Mutants of an antibody Fv designed against a Corynebacterium DUF6973 domain-containing protein

The target was a DUF6973 domain-containing protein from Corynebacterium, with the sequence used here: MDCTRAKSAIQEAERISGQRFPGPSGDNIQDADRHCIWQALTTVRSHADLARRIAQAHERDRPGPPRSTHMARTSNRTGRDVVLRHENHGSGAVNECHAAADNGRLVII

The starting Fv, with heavy (HC) and light (LC) chains each numbered sequentially, was: VH: QVQLVQSGAEVKKPGASVKVSCKAFGYTFTLSVMHWVRQAPGQGLEWVGWIQINYGATRYAQKFQGRVTMTRDTSISTAYMELSRLRSDDTAVYYCARDTYSPDYYSISWGQGTMVTVSS VL: DIQMTQSPSSVSASVGDRVTIACQASQYISSNLNWYQQRPGKAPQLLIYKASNLQSGVPSRFSGSGSGTDFTLTINSLQPEDFATYYCQQDYKPPQTFGGGTKLEIK

In silico complex, binder last:
């Protein structure tokens, strides 16, 4: 798949989450939101299976503590699923990610 | 069957603190978010905050920030809300509510409520 | 904070009537809008989640619609057990906020 699209989605997710939840990143609400948005945008621009495979490859290349892995997996799955349920648009999926993060529905360490 | 059982009614003086408990049955306690919501007599519902049970992350409504603390004890499947520096307008029924969420599904189960009365 | 404006504040209706309750958010909340029924002395109970989804066990005479800022709860063929106060609630952005309630009185 298009590496340019995947890299763009990561950068865009970082920008959007940093604006919504200012401050340093590090297994917090910003990180949870960023993972959700990253996976949502990748799903919108390509498809959910690609988004999932890229996330799995990322985990293999950069293994972390079990709690951090659990956080990332939860946020990534939510991001893919909000797109699959919405039939739609990057902005709608971004807003659903923000809502999930804000309301404790993404795991936060 | 999901059940949330709250501690009994409390009468407090202004300036005191109250700690309400909410014991959970019938689901995996650590995989949930617990909300606290209050209702003053004859009034509508007001959200106080949530605690994410697994790792203890919390978020409070700004008006309660600095006065409310939400905690849990996973060994006894119990969530707590402590409100300090009580005033008469804190008189309300306090509910715990367990949030079950996915992108296309939402459910919430409520405790029976705990009346907290603040009077001089 | 997102203000939830609910109307009417009360309504009197007869068994068999159709009742419509409106809820308006002060800003965009997508479809992150829930409807609750509260009977006197009881905790609220979820009726509708995500604007239009009927909770399991809730009678099909209840329905919800809307997105963005304007939402509606409809009760068709009103029954005596529907006497209660109804609240909308947004779970889009904290603080989660509730409408002021609509008290439904059965004639």
């Amino acid at each position: 798949m298009d590496c340019t699209r995947a890299k763009s989605a990561i950068q865009e997710a970082e920008r959007i989450s940093g604006q919504r939840f200012p401050g340093p990143s590090g297994d917090n609400i910003q990180d949870a939101d960023r993972h959700c948005i990253w996976q949502a945008l990748t799903t919108v621009r390509s498809h959910a299976d690609l988004a999932r495979r890229i996330a799995q490859a990322h985990e293999r290349d950069r293994p972390g503590p079990p709690r951090s892995t659990h956080m990332a997996r939860t946020s990534n799955r939510t991001g893919r699923d909000v797109v699959l349920r919405h039939e739609n648009h990057g902005s709608g999926a971004v807003n659903e990610c923000h809502a999930a993060a804000d309301n404790g529905r993404l795991v936060i360490i | 069957q999901v059940q949330l059982v709250q501690s009994g009614a409390e009468v407090k003086k202004p300036g005191a603190s109250v700690k309400v408990s909410c014991k959970a049955f019938g689901y995996t306690f650590t995989l949930s978010v617990m909300h606290w919501v209050r209702q003053a007599p004859g009034q509508g519902l007001e959200w106080v905050g949530w605690i994410q049970i697994n790792y203890g992350a919390t978020r409070y409504a700004q008006k309660f920030q600095g006065r409310v603390t939400m905690t849990r004890d996973t060994s006894i499947s119990t969530a707590y809300m402590e409100l300090s520096r009580l005033r008469s307008d804190d008189t309300a029924v306090y509910y715990c509510a367990r949030d079950t969420y996915s992108p296309d599904y939402y459910s919430i189960s409520w405790g029976q409520g705990t009346m907290v009365t603040v009077s001089s | 904070d997102i203000q939830m404006t609910q109307s009417p504040s009360s309504v009197s209706a007869s068994v068999g009537d159709r009742v419509t309750i409106a809820c308006q958010a002060s800003q965009y909340i997508s479809s992150n809008l829930n409807w609750y029924q509260q009977r006197p002395g009881k905790a609220p109970q979820l009726l509708i989640y995500k604007a239009s989804n009927l909770q399991s066990g809730v009678p099909s005479r209840f329905s919800g619609s809307g997105s963005g800022t304007d939402f509606t709860l409809t009760i068709n063929s009103l029954q005596p057990e529907d006497f209660a106060t109804y609240y909308c609630q947004q779970d889009y952005k904290p603080p989660q906020t509730f409408g002021g309630g609509t008290k439904l009185e059965i004639k």

All structures and changes in binding were predicted computationally, and none was measured in the laboratory.

(1) LC K93E + Q96Y altered CDR-L3, where K93 grazed target R20, D102 and N103, and Q96 hydrogen-bonded to target N103. The mutant greatly underperformed the starting Fv in silico, and the latter remained the parent. It could not be placed on the target with confidence. Tyrosine may have been too bulky to replace the glutamine, but the two mutations were not separated.

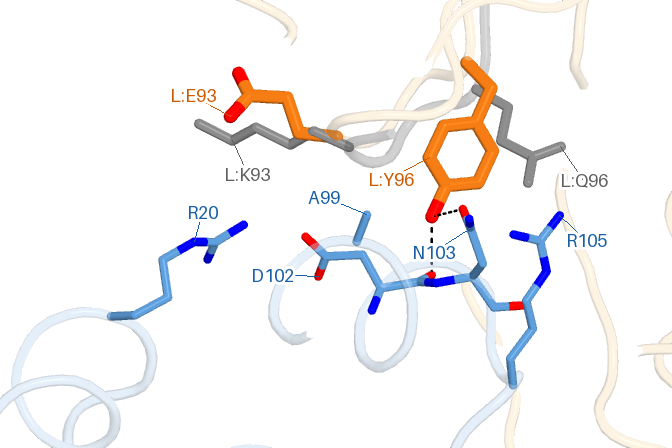
LC K93E + Q96Y near target R20, D102 and N103, with old side chains in gray, new ones in orange and target residues in blue. Throughout, dashed lines are the polar contacts of just the one model drawn; the discussion ignores those that don't recur across predictions.

(2) LC D91I + Y92L replaced two CDR-L3 residues whose backbones hydrogen-bonded to target N103. LC D91 also formed a salt bridge with target R105, while LC Y92 lay against target N95 and A99 and hydrogen-bonded to the former. This pair underperformed the parent in silico and was dropped. No reliable pose emerged, so it was unclear whether lost polar groups or altered shapes were responsible.

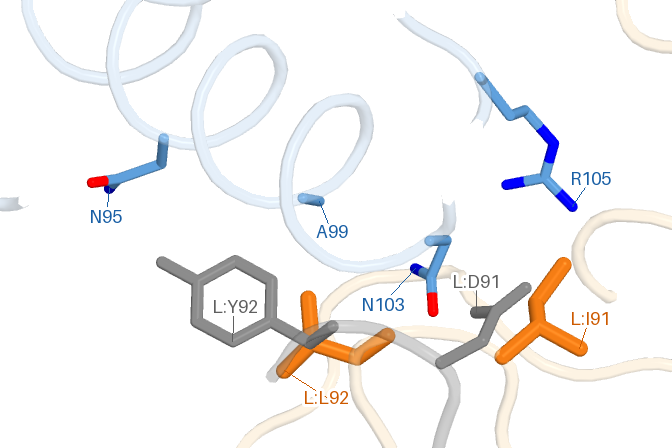
LC D91I + Y92L with target N95, A99, N103 and R105.

(3) LC P94A removed a CDR-L3 proline that rested against target D102 and N103. In silico, the mutant outperformed the parent and took its place. The alanine only brushed target D102, while HC R59 gained contact with target I29. A small residue free of proline's backbone constraint may have let the Fv settle more favorably.

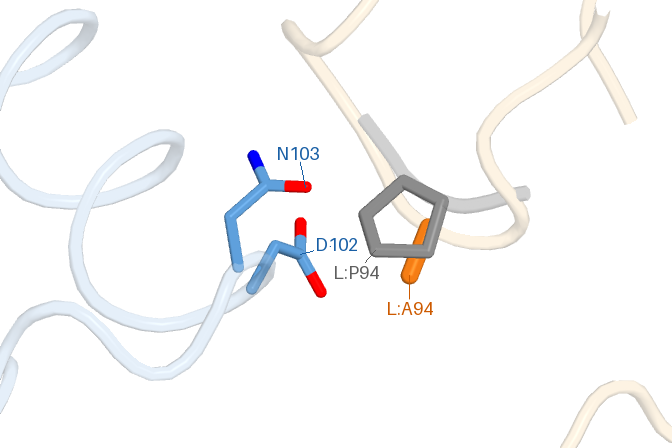
LC P94A beside target D102 and N103.

(4) HC Y106R exchanged a CDR-H3 tyrosine that leaned on target R105. The result matched the parent in silico, and the mutation was not kept. The new arginine lay close to the like-charged target R105. Arginines can stack despite their charge, which might explain the tolerance.

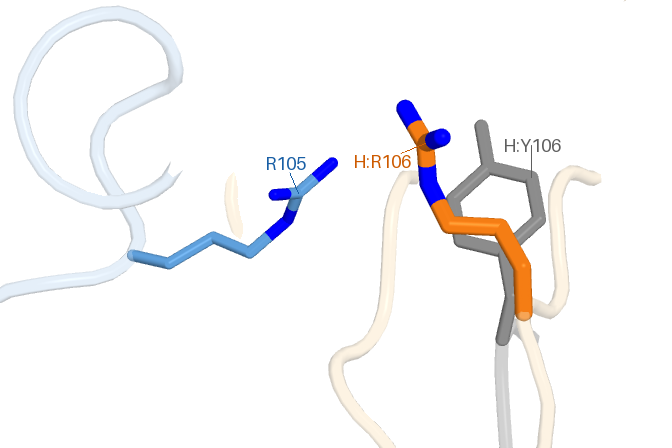
HC Y106R beside target R105.

(5) LC S30L + N32Y enlarged two CDR-L1 residues. LC S30 had no consistent target contact, and LC N32 only skimmed target E96 and A99. The mutant performed on a par with the parent in silico and was set aside. Both new side chains reached target N95, and the tyrosine also covered target E96 and A99 and hydrogen-bonded to the E96 backbone. Why these added contacts brought no benefit was not evident.

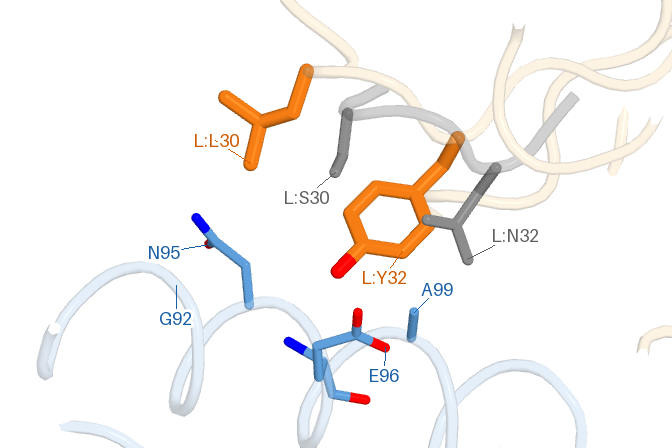
LC S30L + N32Y with target G92, N95, E96 and A99.

(6) HC Q52V + LC A94H changed CDR-H2 and CDR-L3. HC Q52 hydrogen-bonded to the target backbone at G104, L106 and I108 and touched target V107, whereas LC A94 had marginal contact with target D102. The combination underperformed in silico, so the parent stood. Valine met target G104 and V107 without the hydrogen bonds, histidine still only grazed target D102, and HC A57 parted from target I108. Losing the glutamine amide was a plausible cause, although the histidine may have contributed.

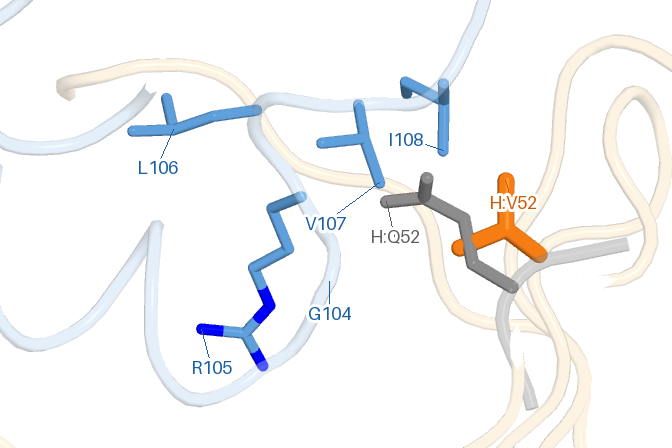
HC Q52V along target residues G104 to I108.

(7) HC Y55R + LC Y92S replaced two tyrosines. HC Y55, in CDR-H2, nestled against target R67, V107, I108 and I109, and LC Y92 contacted and hydrogen-bonded to target N95. This mutant underperformed the parent in silico and was discarded. The arginine had only slight contact with target I108, as did the serine with target R20, H98, A99 and D102. The loss of aromatic packing at either site could have accounted for the decline.

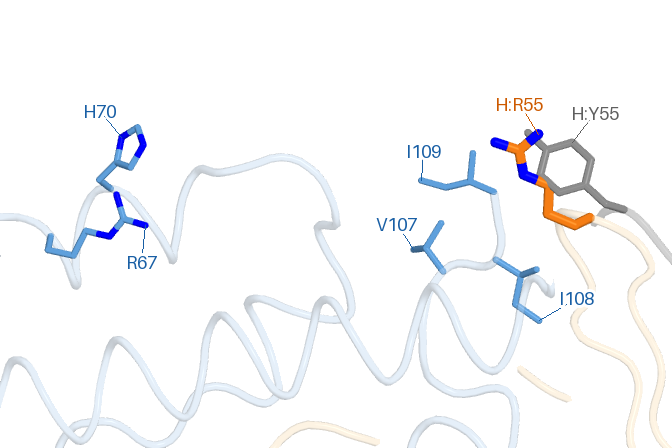
HC Y55R with target R67, H70, V107, I108 and I109.

(8) HC D99T + LC A94Q replaced a CDR-H3 aspartate salt-bridged to target R105 and the alanine at the edge of target D102. In silico the pair underperformed by a wide margin, and the parent was retained. The model gave no trustworthy pose. Loss of the charge pair, crowding by the longer LC side chain, or both may have been responsible.

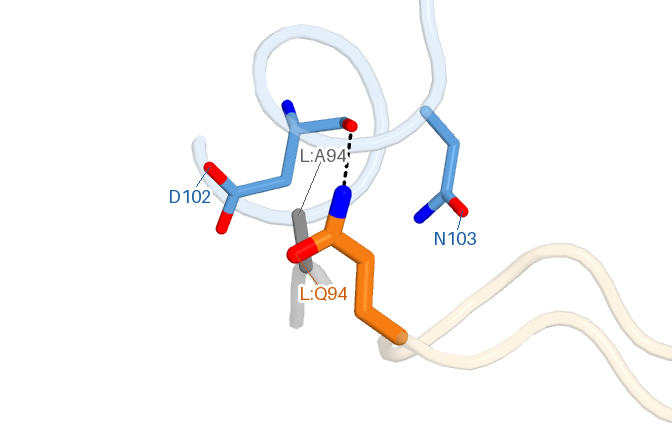
LC A94Q near target D102 and N103.

(9) HC N54M + LC N32F put hydrophobic residues in place of two asparagines. The first, in CDR-H2, scarcely reached target H70, and the second lightly touched target E96 and A99. The mutant outperformed the parent in silico, and both mutations were carried forward. Methionine packed against target H70, phenylalanine spread over target N95, E96 and A99, and LC K93 no longer sat near the like-charged target R20. Fuller packing probably helped, but neither mutation could be credited alone, particularly as similar contacts from LC Y32 had brought no gain in mutant 5.

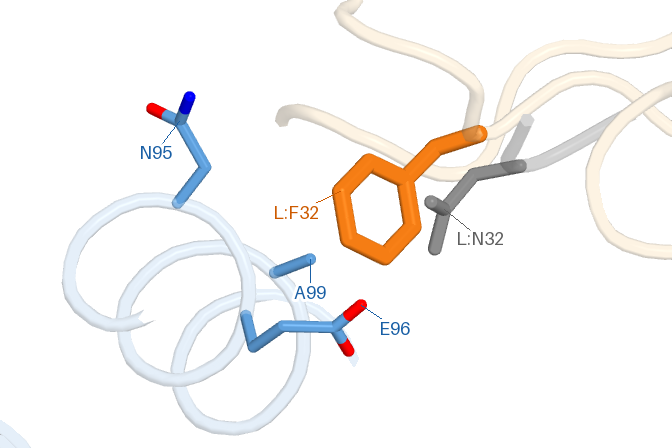
LC N32F with target N95, E96 and A99.

(10) HC Y55R was made alone. In this parent, the tyrosine lay among target R67, H70, V107 and I109 and hydrogen-bonded to the histidine. The mutant underperformed severely in silico and was not adopted. Arginine formed a salt bridge with target D27 but pressed against the positively charged target R67. HC M54 gained contact with target I109, yet HC Q52 lost its hydrogen bonds to target L106 and I108, and HC A57 left target I108. The tyrosine therefore seemed to support the seating of its whole loop.

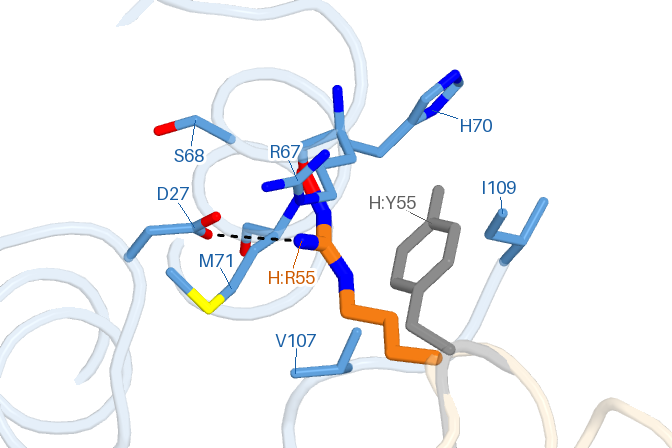
HC Y55R with target D27, R67, H70, V107 and I109.

(11) HC D104R + LC D91A removed two salt bridges, from HC D104 in CDR-H3 to target R85 and from LC D91 to target R105. Performance in silico was essentially unchanged, and the parent was kept. The arginine still lay against target R85, and the alanine preserved the hydrogen bond from its backbone to target N103. Neither salt bridge appeared essential, perhaps because the cost of desolvating the charges offset their attraction.

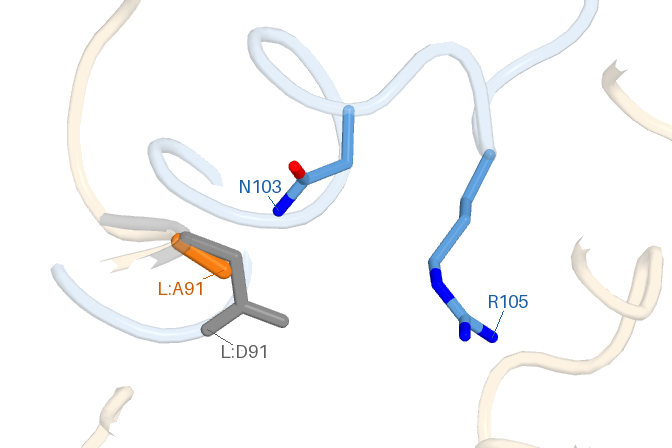
LC D91A with target N103 and R105.

(12) HC Y55R + Y106N replaced the tyrosine set among target R67, H70, V107 and I109, along with the one resting on target R105. The mutant greatly underperformed the parent in silico and was rejected. The arginine again abutted the like-charged target R67, and the asparagine made no lasting contact. HC M54 lost target H70, although LC Y92 gained target R20. Given mutant 10, HC Y55R was probably sufficient to explain the decline.

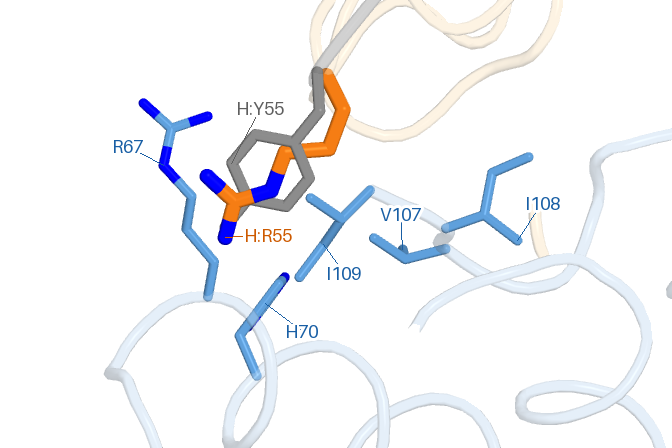
HC Y55R among target R67, H70, V107, I108 and I109.

(13) HC V33Q + LC D91S changed a CDR-H1 valine that touched target G104 and the aspartate that engaged target N103 and R105. The mutant was level with the parent in silico and did not replace it. Glutamine kept the contact with target G104, and the serine backbone still bonded to target N103. LC A94 gained packing against target D102 as HC W50 lost it, and HC Y106 left target R105. The preserved contacts may have been enough to accommodate these shifts.

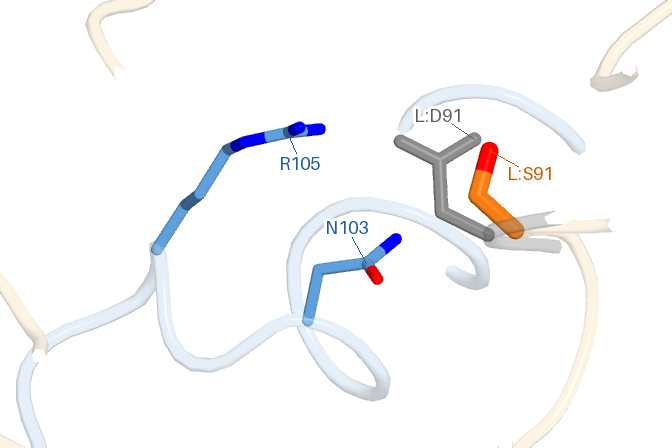
LC D91S with target N103 and R105.

(14) LC D91S alone removed the carboxylate paired with target R105. In silico it made no appreciable difference, and the parent stayed. The salt bridge disappeared while the backbone hydrogen bond to target N103 persisted, suggesting that a small neutral side chain sufficed here. By inference, mutant 2 had suffered from the branched isoleucine or from LC Y92L more than from the lost charge.

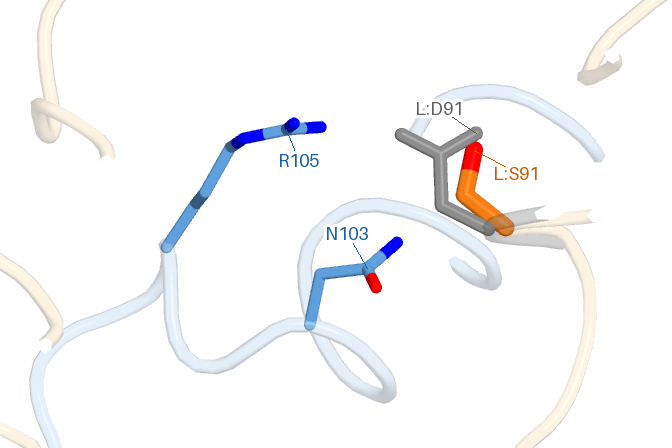
LC D91S beside target N103 and R105.

(15) HC D104H replaced the aspartate that lay against target R85 and formed a salt bridge with it. Mutant and parent performed alike in silico, so the aspartate was retained. Histidine only grazed target D81 and R85, while HC Y101 picked up contact with target E96. Together with mutant 11, this suggested that the position had little preference for charge.

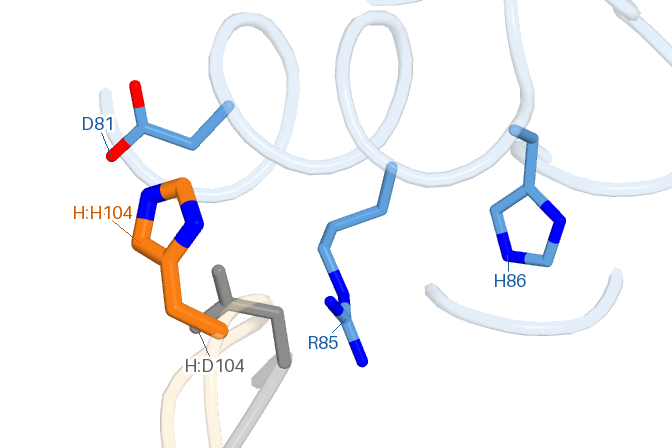
HC D104H with target D81, R85 and H86.

(16) HC Y55I substituted an aliphatic side chain for the tyrosine that contacted target R67, V107 and I109 and both touched and hydrogen-bonded to target H70. The mutant underperformed heavily in silico and was dropped. Isoleucine reached target R67, V107, I108 and I109 but not H70, and HC Q52 lost its hydrogen bonds to the target backbone. Hydrophobicity alone was apparently insufficient, and the tyrosine's shape and hydroxyl probably helped hold CDR-H2 in register.

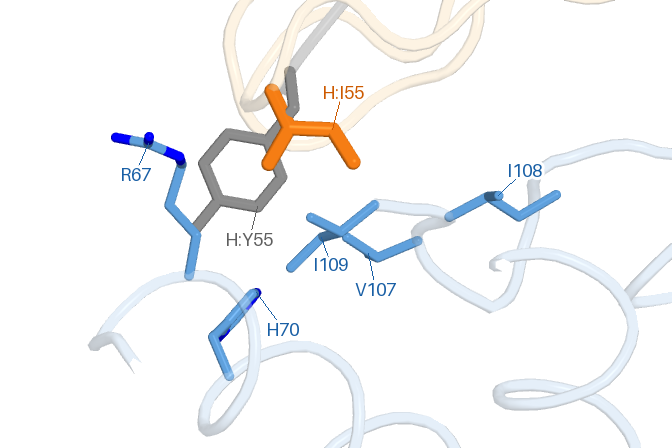
HC Y55I with target R67, H70, V107, I108 and I109.

(17) HC L31D + Y101W altered a CDR-H1 leucine with no consistent target contact and a CDR-H3 tyrosine that rested on target R105. This mutant outperformed the parent in silico and succeeded it. The aspartate likewise made no stable contact, whereas tryptophan spanned target T78, A100 and R105. HC W50 also gained target I108, and the HC D104 backbone hydrogen-bonded to target H86. The broader indole ring was the likelier contributor, although an indirect effect of the aspartate was not excluded.

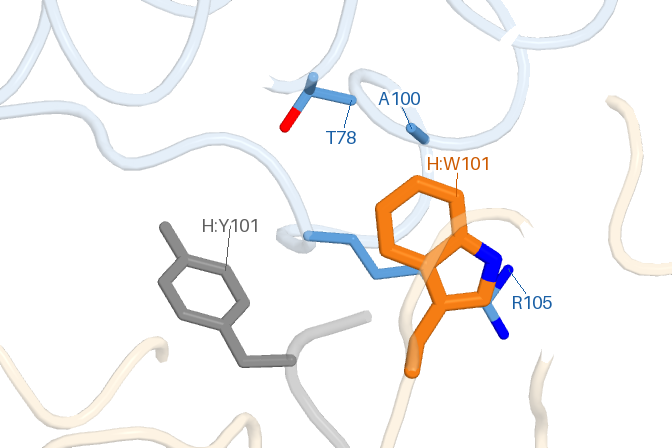
HC Y101W with target T78, A100 and R105, the old binder superposed on the new pose.

(18) HC M54L + W101E replaced the methionine on target H70 and the tryptophan on target T78, A100 and R105. The pair underperformed in silico, leaving the parent in place. Leucine contacted target V107 instead, and glutamate traded the ring's packing for a salt bridge with target R85. HC Y55 lost its hydrogen bond to target H70, HC P103 left target D81 and V82, and LC K50 came near the like-charged target R85. The new charge pair seemingly could not repay the lost packing, though each mutation's share was unresolved.

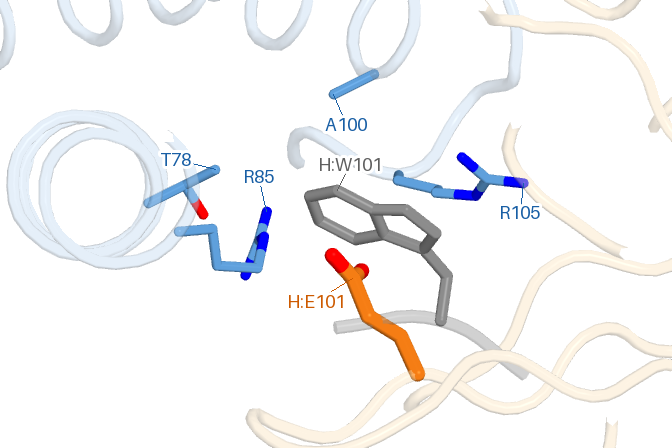
HC W101E with target T78, R85, A100 and R105.

The best design overall was mutant 17, which carried HC L31D + N54M + Y101W and LC N32F + P94A. It far outperformed the starting Fv in silico, and its interface was predicted with confidence. Its sequence was: VH: QVQLVQSGAEVKKPGASVKVSCKAFGYTFTDSVMHWVRQAPGQGLEWVGWIQIMYGATRYAQKFQGRVTMTRDTSISTAYMELSRLRSDDTAVYYCARDTWSPDYYSISWGQGTMVTVSS VL: DIQMTQSPSSVSASVGDRVTIACQASQYISSFLNWYQQRPGKAPQLLIYKASNLQSGVPSRFSGSGSGTDFTLTINSLQPEDFATYYCQQDYKAPQTFGGGTKLEIK

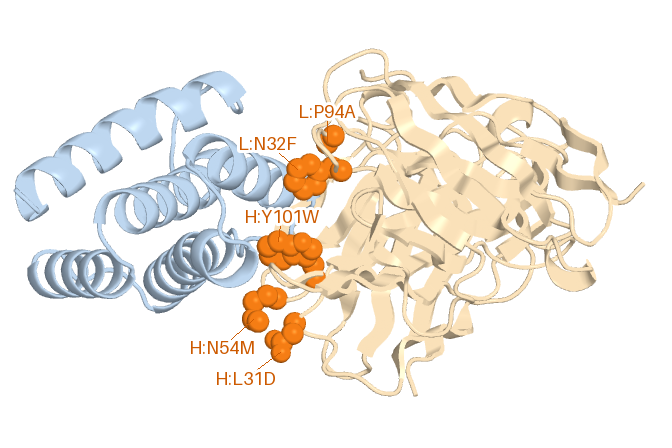
The whole final complex, with the target in pale blue, the Fv in pale orange and side chains that differ from the start as orange spheres.

Taken together, the predictions favored a binder whose CDR-H2 fitted closely along target G104 to I109 and against target R67 and H70. The clearest requirement was tyrosine at HC 55. Glutamine at HC 52, bonded to the target backbone, also appeared important. Large hydrophobic side chains were favored around this core, although only in paired mutations: tryptophan at HC 101 on target T78, A100 and R105, methionine at HC 54 on target H70, and phenylalanine at LC 32 on target N95, E96 and A99. At LC 94, alanine was preferred to proline, and its backbone hydrogen-bonded to target D102 in the final model.

On the weaker evidence of double mutants, the predictions also favored keeping the HC D99 carboxylate at target R105, the LC Y92 ring at target N95 and the LC Q96 amide at target N103. LC 91 and HC 33, 104 and 106 were more tolerant, and the salt bridges of LC D91 and HC D104 seemed dispensable. The changes to avoid for predicted binding were arginine or isoleucine at HC 55 and, less certainly, larger residues at LC 94 and the exchange of aromatic packing for a salt bridge at HC 101.